Biochemist: The target is the extradiol ring-cleavage dioxygenase LigAB LigA subunit domain-containing protein from Alphaproteobacteria.

Target sequence: MTQIATERALWDVTSGPDKIQQYMADPDAFLAPYGMSDEEKALMKEKNVKALADQGHSHMLLMLFFVAVSGGFSALPEYLGALNGPAQ

Starting minibinder: HKSAREQLDELFDEVIKNIEDAEIADALLARAAEVLAEVFGDPEYAERLYQLFRLIPAEHRKLGPGEKERYKRKLTRFFRAFAAYVQEVAEANQ

Backbone model:
């Protein structure tokens, strides 16, 4: 149930520059209407894309989200590293 | 003769046009990865980007009709901006 809510939030936050700006200005306000658990909200605010991917969320949406909230395409190596996990 | 941006714009446009044909899309993405490897000077990084991007046809196939169009619009915007970024990297390395 909350996995669907988180997926919808990821779709919406990545829908354009206005949504990114809105999310970054007040993530709690942005996420409030989606019915997400506190844990899922924390994962998004922490940019924990590995945990979100492990829950089955779209890798492309997570990449779009991570790049958007991390300052652009120069963050792609960080995103790829986060998905592969540090121990391996 | 073609710049990295021009090459990537053409390849990514063809990926979107052929997104329903995973074999064709995958071949186009593999060619894009060759451009990325040259620009970044890092074949491992280009390979990781390729493995990420090649998930696109499967992710797209799972979507409902309206979601497929929305997904393609997101990808088109992303690919255009990404190709421009790659061109900036290419120019910075000159």
């Amino acid at each position: 149930m909350t996995q669907i809510a988180t997926e919808r939030a990821l779709w919406d936050v990545t829908s354009g520059p206005d949504k990114i700006q809105q999310y970054m200005a007040d993530p709690d306000a942005f996420l409030a209407p989606y019915g997400m658990s506190d844990e899922e909200k924390a994962l998004m605010k922490e940019k924990n894309v590995k945990a979100l991917a492990d829950q089955g969320h779209s890798h492309m949406l997570l990449m779009l989200f991570f790049v958007a909230v991390s300052g652009g395409f120069s963050a792609l190596p960080e995103y790829l590293g986060a998905l592969n996990g540090p121990a391996q | 003769h073609k710049s990295a941006r021009e090459q990537l714009d053409e390849l990514f446009d063809e990926v979107i046009k052929n997104i329903e044909d995973a074999e064709i899309a995958d071949a186009l993405l593999a060619r894009a990865a060759e451009v990325l490897a040259e620009v970044f000077g890092d074949p491992e990084y280009a390979e990781r980007l390729y493995q990420l991007f090649r998930l696109i046809p499967a992710e797209h196939r799972k979507l409902g009709p309206g979601e497929k169009e929305r997904y393609k619009r997101k990808l088109t915007r992303f690919f255009r901006a990404f190709a421009a970024y790659v061109q900036e990297v290419a120019e910075a390395n000159q």

Structural biologist: All the structures and binding effects here are computed estimates, and only experiments could confirm them.

Biochemist: The first round changes the binder by Y45H. Is that a gain or a loss for binding, in your view?

Structural biologist: A large predicted loss. Y45, on the binder's third helix, lies against the target's P77 and L80. With histidine, the binder has no reliable modelled placement, so there are no new contacts to read. The smaller, more polar ring probably covers that nonpolar patch poorly.

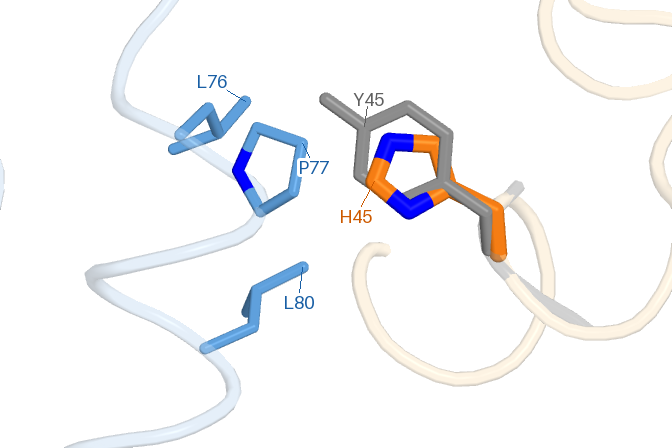
Y45H beside target L76, P77 and L80, with the old side chain in gray, the new one in orange and target residues in blue. The close-ups each come from a single predicted structure, whose polar contacts are dashed; a bond that most other predictions lack is treated as absent in the text.

Biochemist: Would Y85T be a step backward or forward?

Structural biologist: A long step backward in predicted binding. Y85, on the binder's fourth helix, rests against the target's F73, and with threonine the docking becomes uncertain. A short, branched side chain presumably cannot replace the broad contact between two aromatic residues.

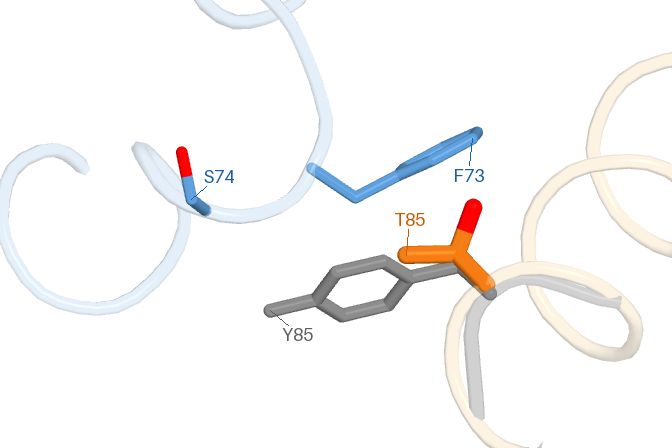
Y85T, with the variant overlaid on the earlier design's pose, near target F73 and S74.

Biochemist: Rank E59D against the starting design: which binds more strongly?

Structural biologist: The starting design is predicted to, by far. Binder E59 hydrogen-bonds to the target's S58 and to the backbone of its H59 and M60. The aspartate variant yields no trustworthy arrangement of the complex. It keeps the charge but is one carbon shorter, which suggests that reach matters here.

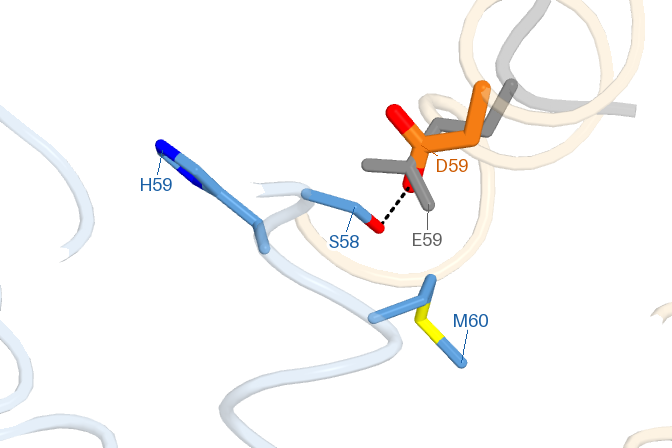
E59D with target S58, H59 and M60.

Biochemist: Is binding to the target enhanced by A32V?

Structural biologist: Yes, greatly enhanced in the prediction, and this becomes the best design so far. The position is on the binder's second helix, where neither alanine nor valine makes lasting contact with the target. Elsewhere, binder L75 now meets target M60, and binder Y85 adds target S74. The larger valine may adjust how the helices sit together, improving the binding face indirectly.

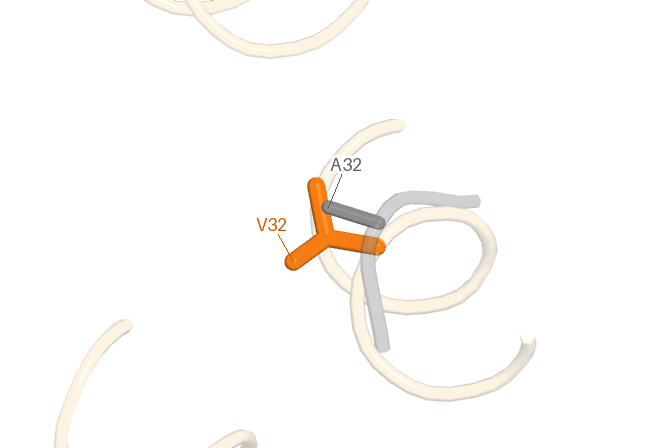
A32V, with no target residue near enough to be drawn.

Biochemist: With A32V carried forward, does the K74L variant hold onto the target as well as before?

Structural biologist: No, it is expected to hold on far less well. K74, on the binder's fourth helix, hydrogen-bonds to the backbone of target W11 and T14 and to the T14 side chain, while lying against target W11, M60, L61 and L64. Leucine keeps only the W11 contact. Other contacts shift, including a new hydrogen bond from binder R77 to the target's T14 backbone, but apparently nothing replaces lysine's long carbon chain and amino tip.

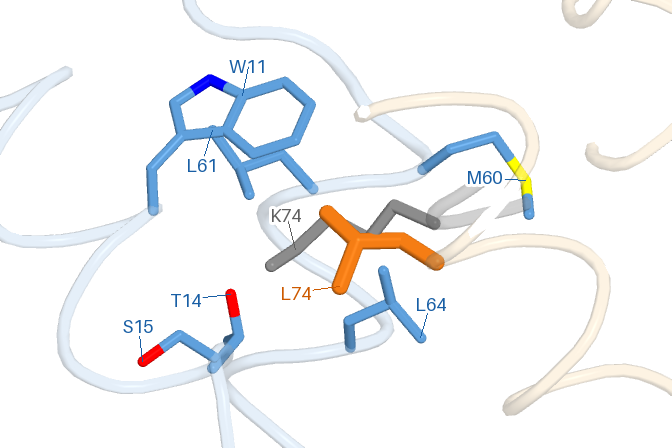
K74L among target W11, T14, S15, M60, L61 and L64.

Biochemist: Is R48Q a gain or a loss?

Structural biologist: A predicted gain, so it joins A32V in the best design so far. On the binder's third helix, arginine and glutamine both touch the target's L80, and the contacts don't explain the difference. Removing a positive charge beside a nonpolar patch might help, but that is conjecture.

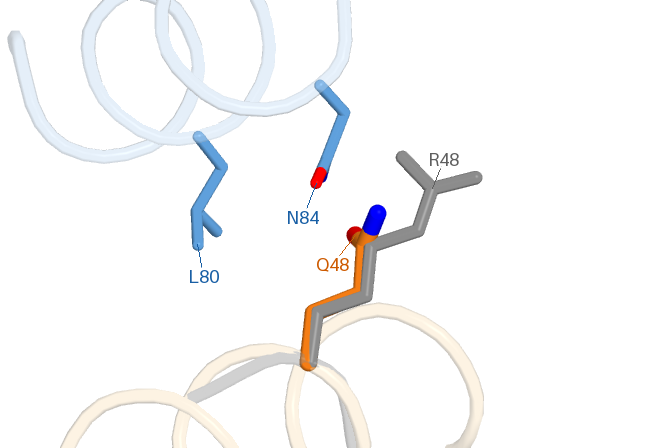
R48Q near target L80 and N84.

Biochemist: On top of those two changes, which way is F82T a step?

Structural biologist: Backward, with much worse computed binding. F82, on the binder's fourth helix, nestles against target F73 and L76. Threonine only grazes F73, and binder I56 also loses its contact with target M60. That hydrophobic patch seems to need more nonpolar bulk than threonine offers.

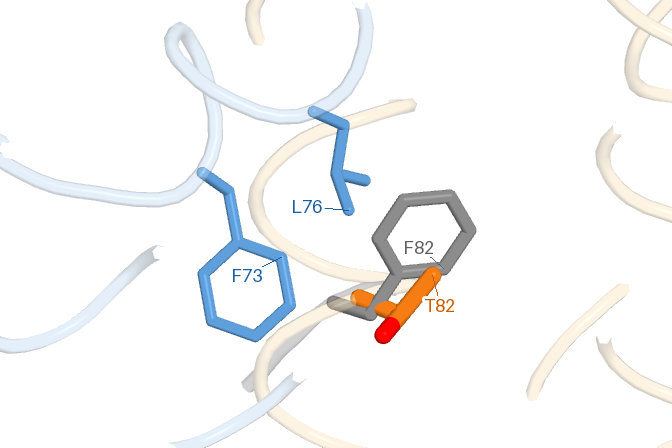
F82T with target F73 and L76.

Biochemist: How does Y45K rank against the best design so far?

Structural biologist: The best design so far is predicted to bind much more strongly. Lysine still reaches the target's L80 but gives up P77, whereas tyrosine spans both. Taken with the histidine result, this suggests a need for a broad, uncharged, largely nonpolar ring, a common partner for proline.

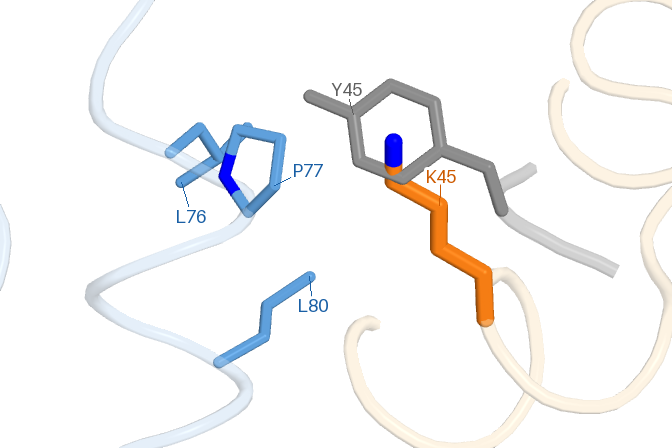
Y45K beside target L76, P77 and L80.

Biochemist: Does E59Q enhance binding?

Structural biologist: No, predicted binding is diminished. Glutamine stays against target S58 and H59 and hydrogen-bonds to the backbone of target H57 and H59, but glutamate's bonds to S58 and the M60 backbone are gone. Target H59 and M60 begin a helix, where exposed backbone NH groups welcome a negative charge. Since aspartate keeps the charge and glutamine the length, I infer that the site prefers both together.

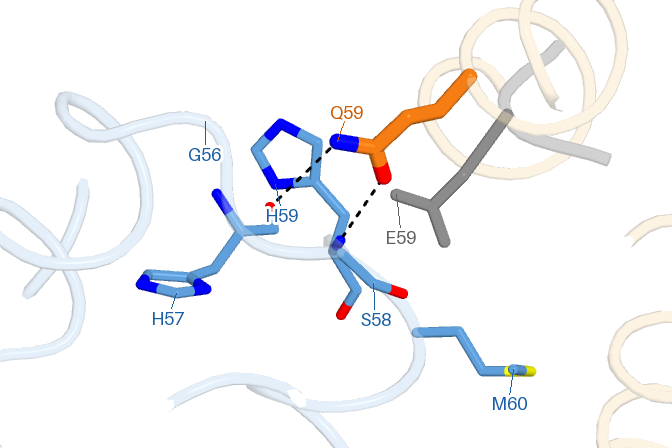
E59Q with target G56, H57, S58, H59 and M60.

Biochemist: Does the F78W variant hold on as well as the best design so far?

Structural biologist: Yes, about as well by the computed estimate, so the change isn't kept. F78, on the binder's fourth helix, contacts target M63, L64 and F73. Tryptophan keeps these and adds target L76. Small gains elsewhere come with losses, including binder E59's hydrogen bond to the target's M60 backbone, so the effects may cancel.

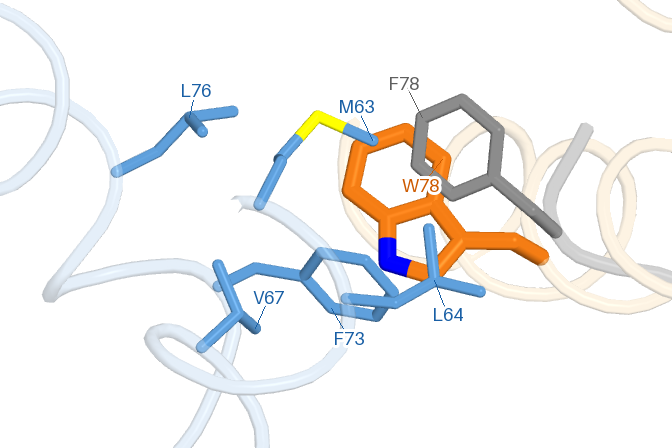
F78W among target M63, L64, V67, F73 and L76.

Biochemist: Do you see Y71W as a gain or a loss?

Structural biologist: A loss, as modelled. In the best design so far, Y71 on the fourth helix leans on the target's M60. Tryptophan touches target W11, S58 and L61 as well, so the contacts alone don't account for the result. The bulkier ring may fit awkwardly, and touching more residues need not mean fitting better.

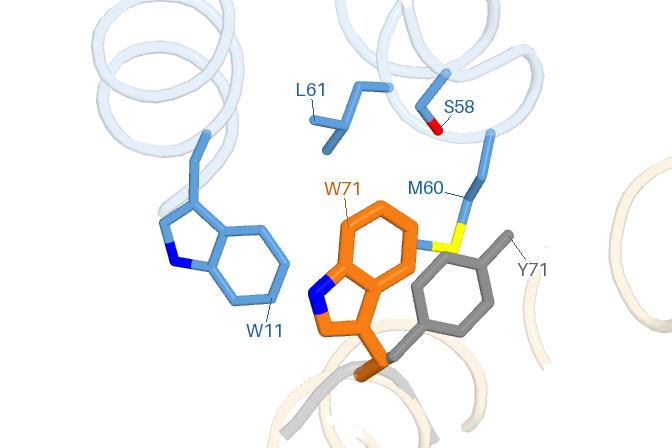
Y71W with target W11, S58, M60 and L61.

Biochemist: Would Q7I move this binder backward or forward?

Structural biologist: Predicted binding more or less stands still, and Q7 stays. Neither side chain at this position on the binder's first helix engages the target consistently. Binder I56 picks up a contact with target M63, with no evident benefit.

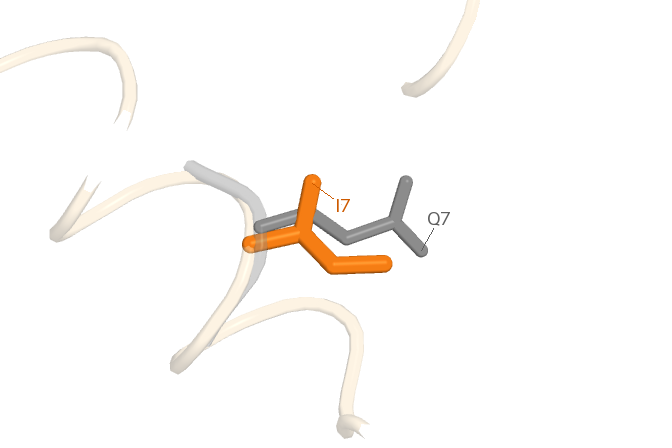
Q7I, with no target residue within drawing distance.

Biochemist: Between F78M and the best design so far, which binds more strongly?

Structural biologist: Neither; they look equivalent in the prediction, so phenylalanine remains. Methionine keeps the contacts with target M63 and L64 and lets go of F73. Together with tryptophan, it suggests that this position accepts sizeable hydrophobic side chains of different shapes, aromatic or not.

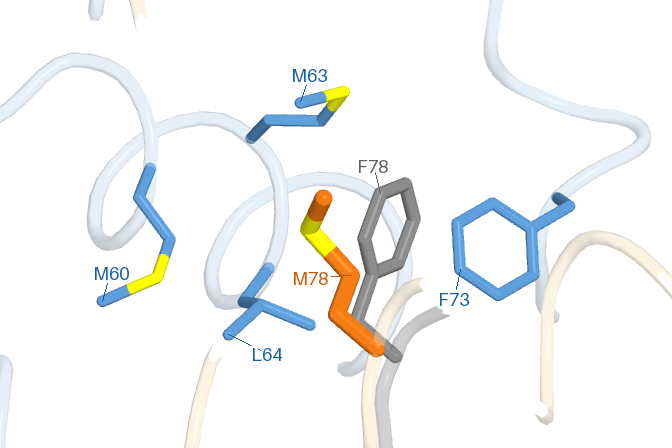
F78M among target M60, M63, L64 and F73.

Biochemist: Is binding enhanced by Y71D?

Structural biologist: No, it is predicted to fall sharply. Aspartate hardly reaches the target's M60, on which tyrosine rests, and it brings a charge to a greasy surface. With tryptophan also worse, the site appears to favor a ring of about tyrosine's size.

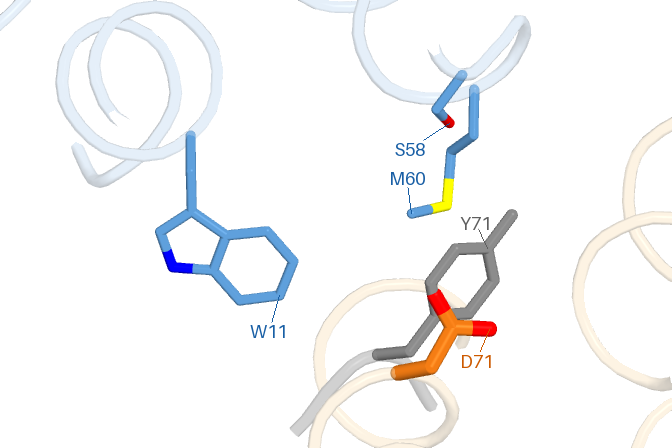
Y71D near target W11, S58 and M60.

Biochemist: With F78Y, does the binder hold on as well as before?

Structural biologist: No, its modelled grip is weaker. Tyrosine hydrogen-bonds to the target's T14 backbone and contacts its L64, V67 and F73, but leaves M63. Meanwhile binder L52 trades target Y79 and L80 for H59 and M60. Satisfying the hydroxyl may pull the interface out of register. Phenylalanine, tryptophan and methionine all keep the M63 contact, which fits that reading.

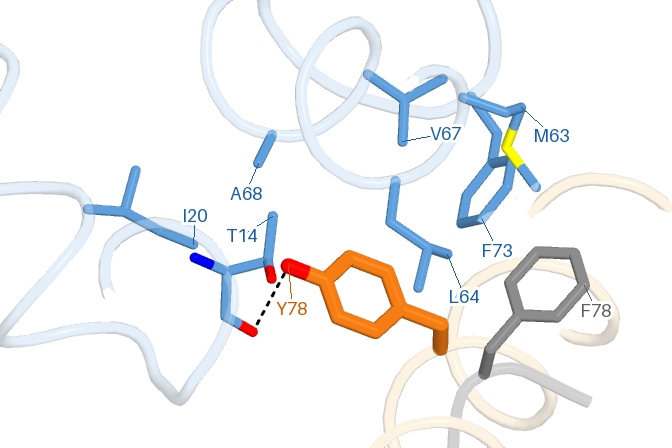
F78Y with target T14, I20, M63, L64, V67, A68 and F73.

Biochemist: Does Y85M come out as a gain or a loss?

Structural biologist: A loss in expected affinity. Tyrosine by now touches both F73 and S74 on the target, and methionine retains only F73. A new contact between binder I56 and target M63 doesn't make up the difference. As with threonine, the likely shortcoming is the lack of a wide, flat ring.

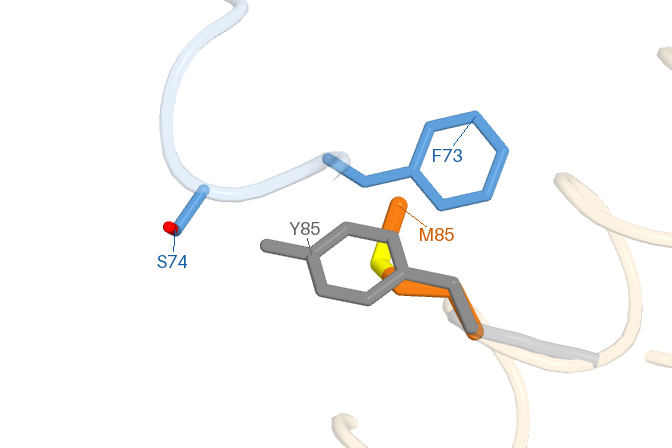
Y85M beside target F73 and S74.

Biochemist: Would L55F be a step forward or backward?

Structural biologist: Backward; predicted binding worsens. On the binder's third helix, leucine and phenylalanine both sit against the target's H59, so the ring finds no new partner. Neighboring binder I56 loses target M60, perhaps because the added bulk prevents a close approach.

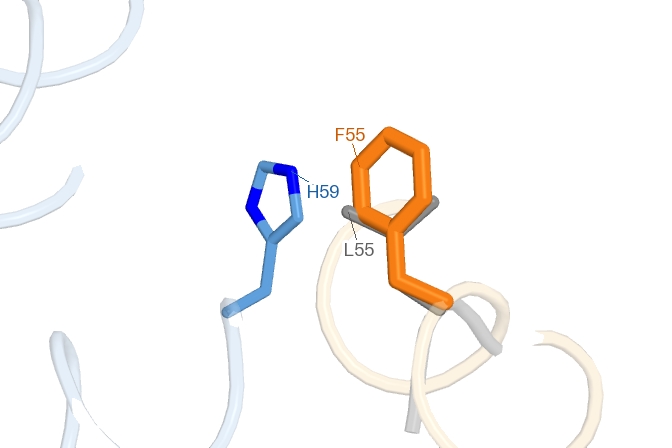
L55F next to target H59.

Biochemist: Rank L75R against the best design so far: which is stronger?

Structural biologist: The best design so far, by a wide predicted margin. L75, on the binder's fourth helix, contacts the target's M60, and so does arginine. Binder K74 loses its own M60 contact, though, while binder Y71 gains target W11 and L61. I suspect that a positive charge is costly in this nonpolar cluster, especially right beside the lysine.

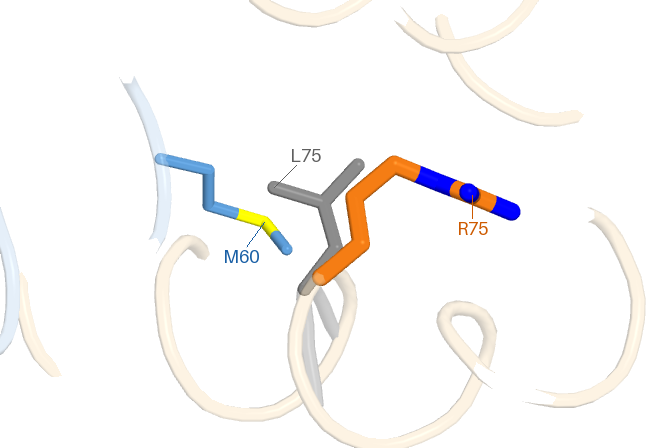
L75R next to target M60.

Biochemist: Which design is best overall?

Structural biologist: The one carrying A32V+R48Q. It is predicted to bind far better than the starting design, and its interface is modelled with confidence.

Final sequence: HKSAREQLDELFDEVIKNIEDAEIADALLARVAEVLAEVFGDPEYAEQLYQLFRLIPAEHRKLGPGEKERYKRKLTRFFRAFAAYVQEVAEANQ

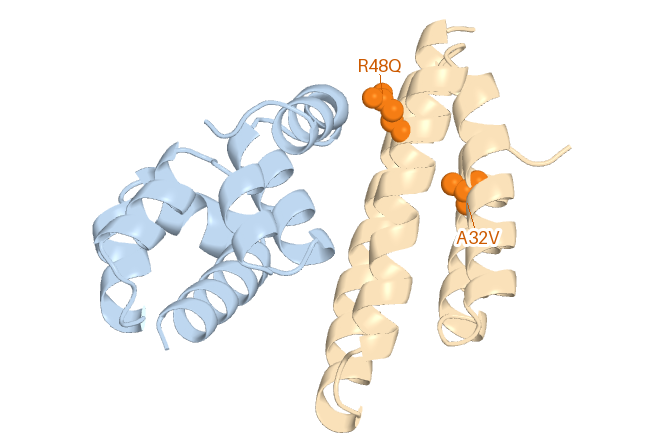
The whole final complex, with the target in pale blue, the binder in pale orange and the side chains changed by A32V+R48Q as orange spheres.

Biochemist: What does this target want from a binder?

Structural biologist: The predictions favor a mostly hydrophobic face on the binder's third and fourth helices, held by two polar anchors. One is glutamate at 59, with the charge and reach to meet target S58 and the backbone of H59 and M60. The other is lysine at 74, hydrogen-bonding to target W11 and T14.

Around those anchors, they favor tyrosine at 45 over target P77 and L80, phenylalanine at 82 and tyrosine at 85 around target F73, and tyrosine at 71 and leucine at 75 against target M60. Binder position 78 accepts phenylalanine, tryptophan or methionine. Glutamine is preferred to arginine at 48, and valine to alanine at 32, a reminder that a residue outside the interface can matter greatly.

They disfavor shortening or neutralizing the anchors, giving up the large rings at 45, 82 or 85, and placing charges at 45, 71 or 75. They also argue against extra bulk at 55 or 71 and a hydroxyl at 78, even when the change brings new contacts.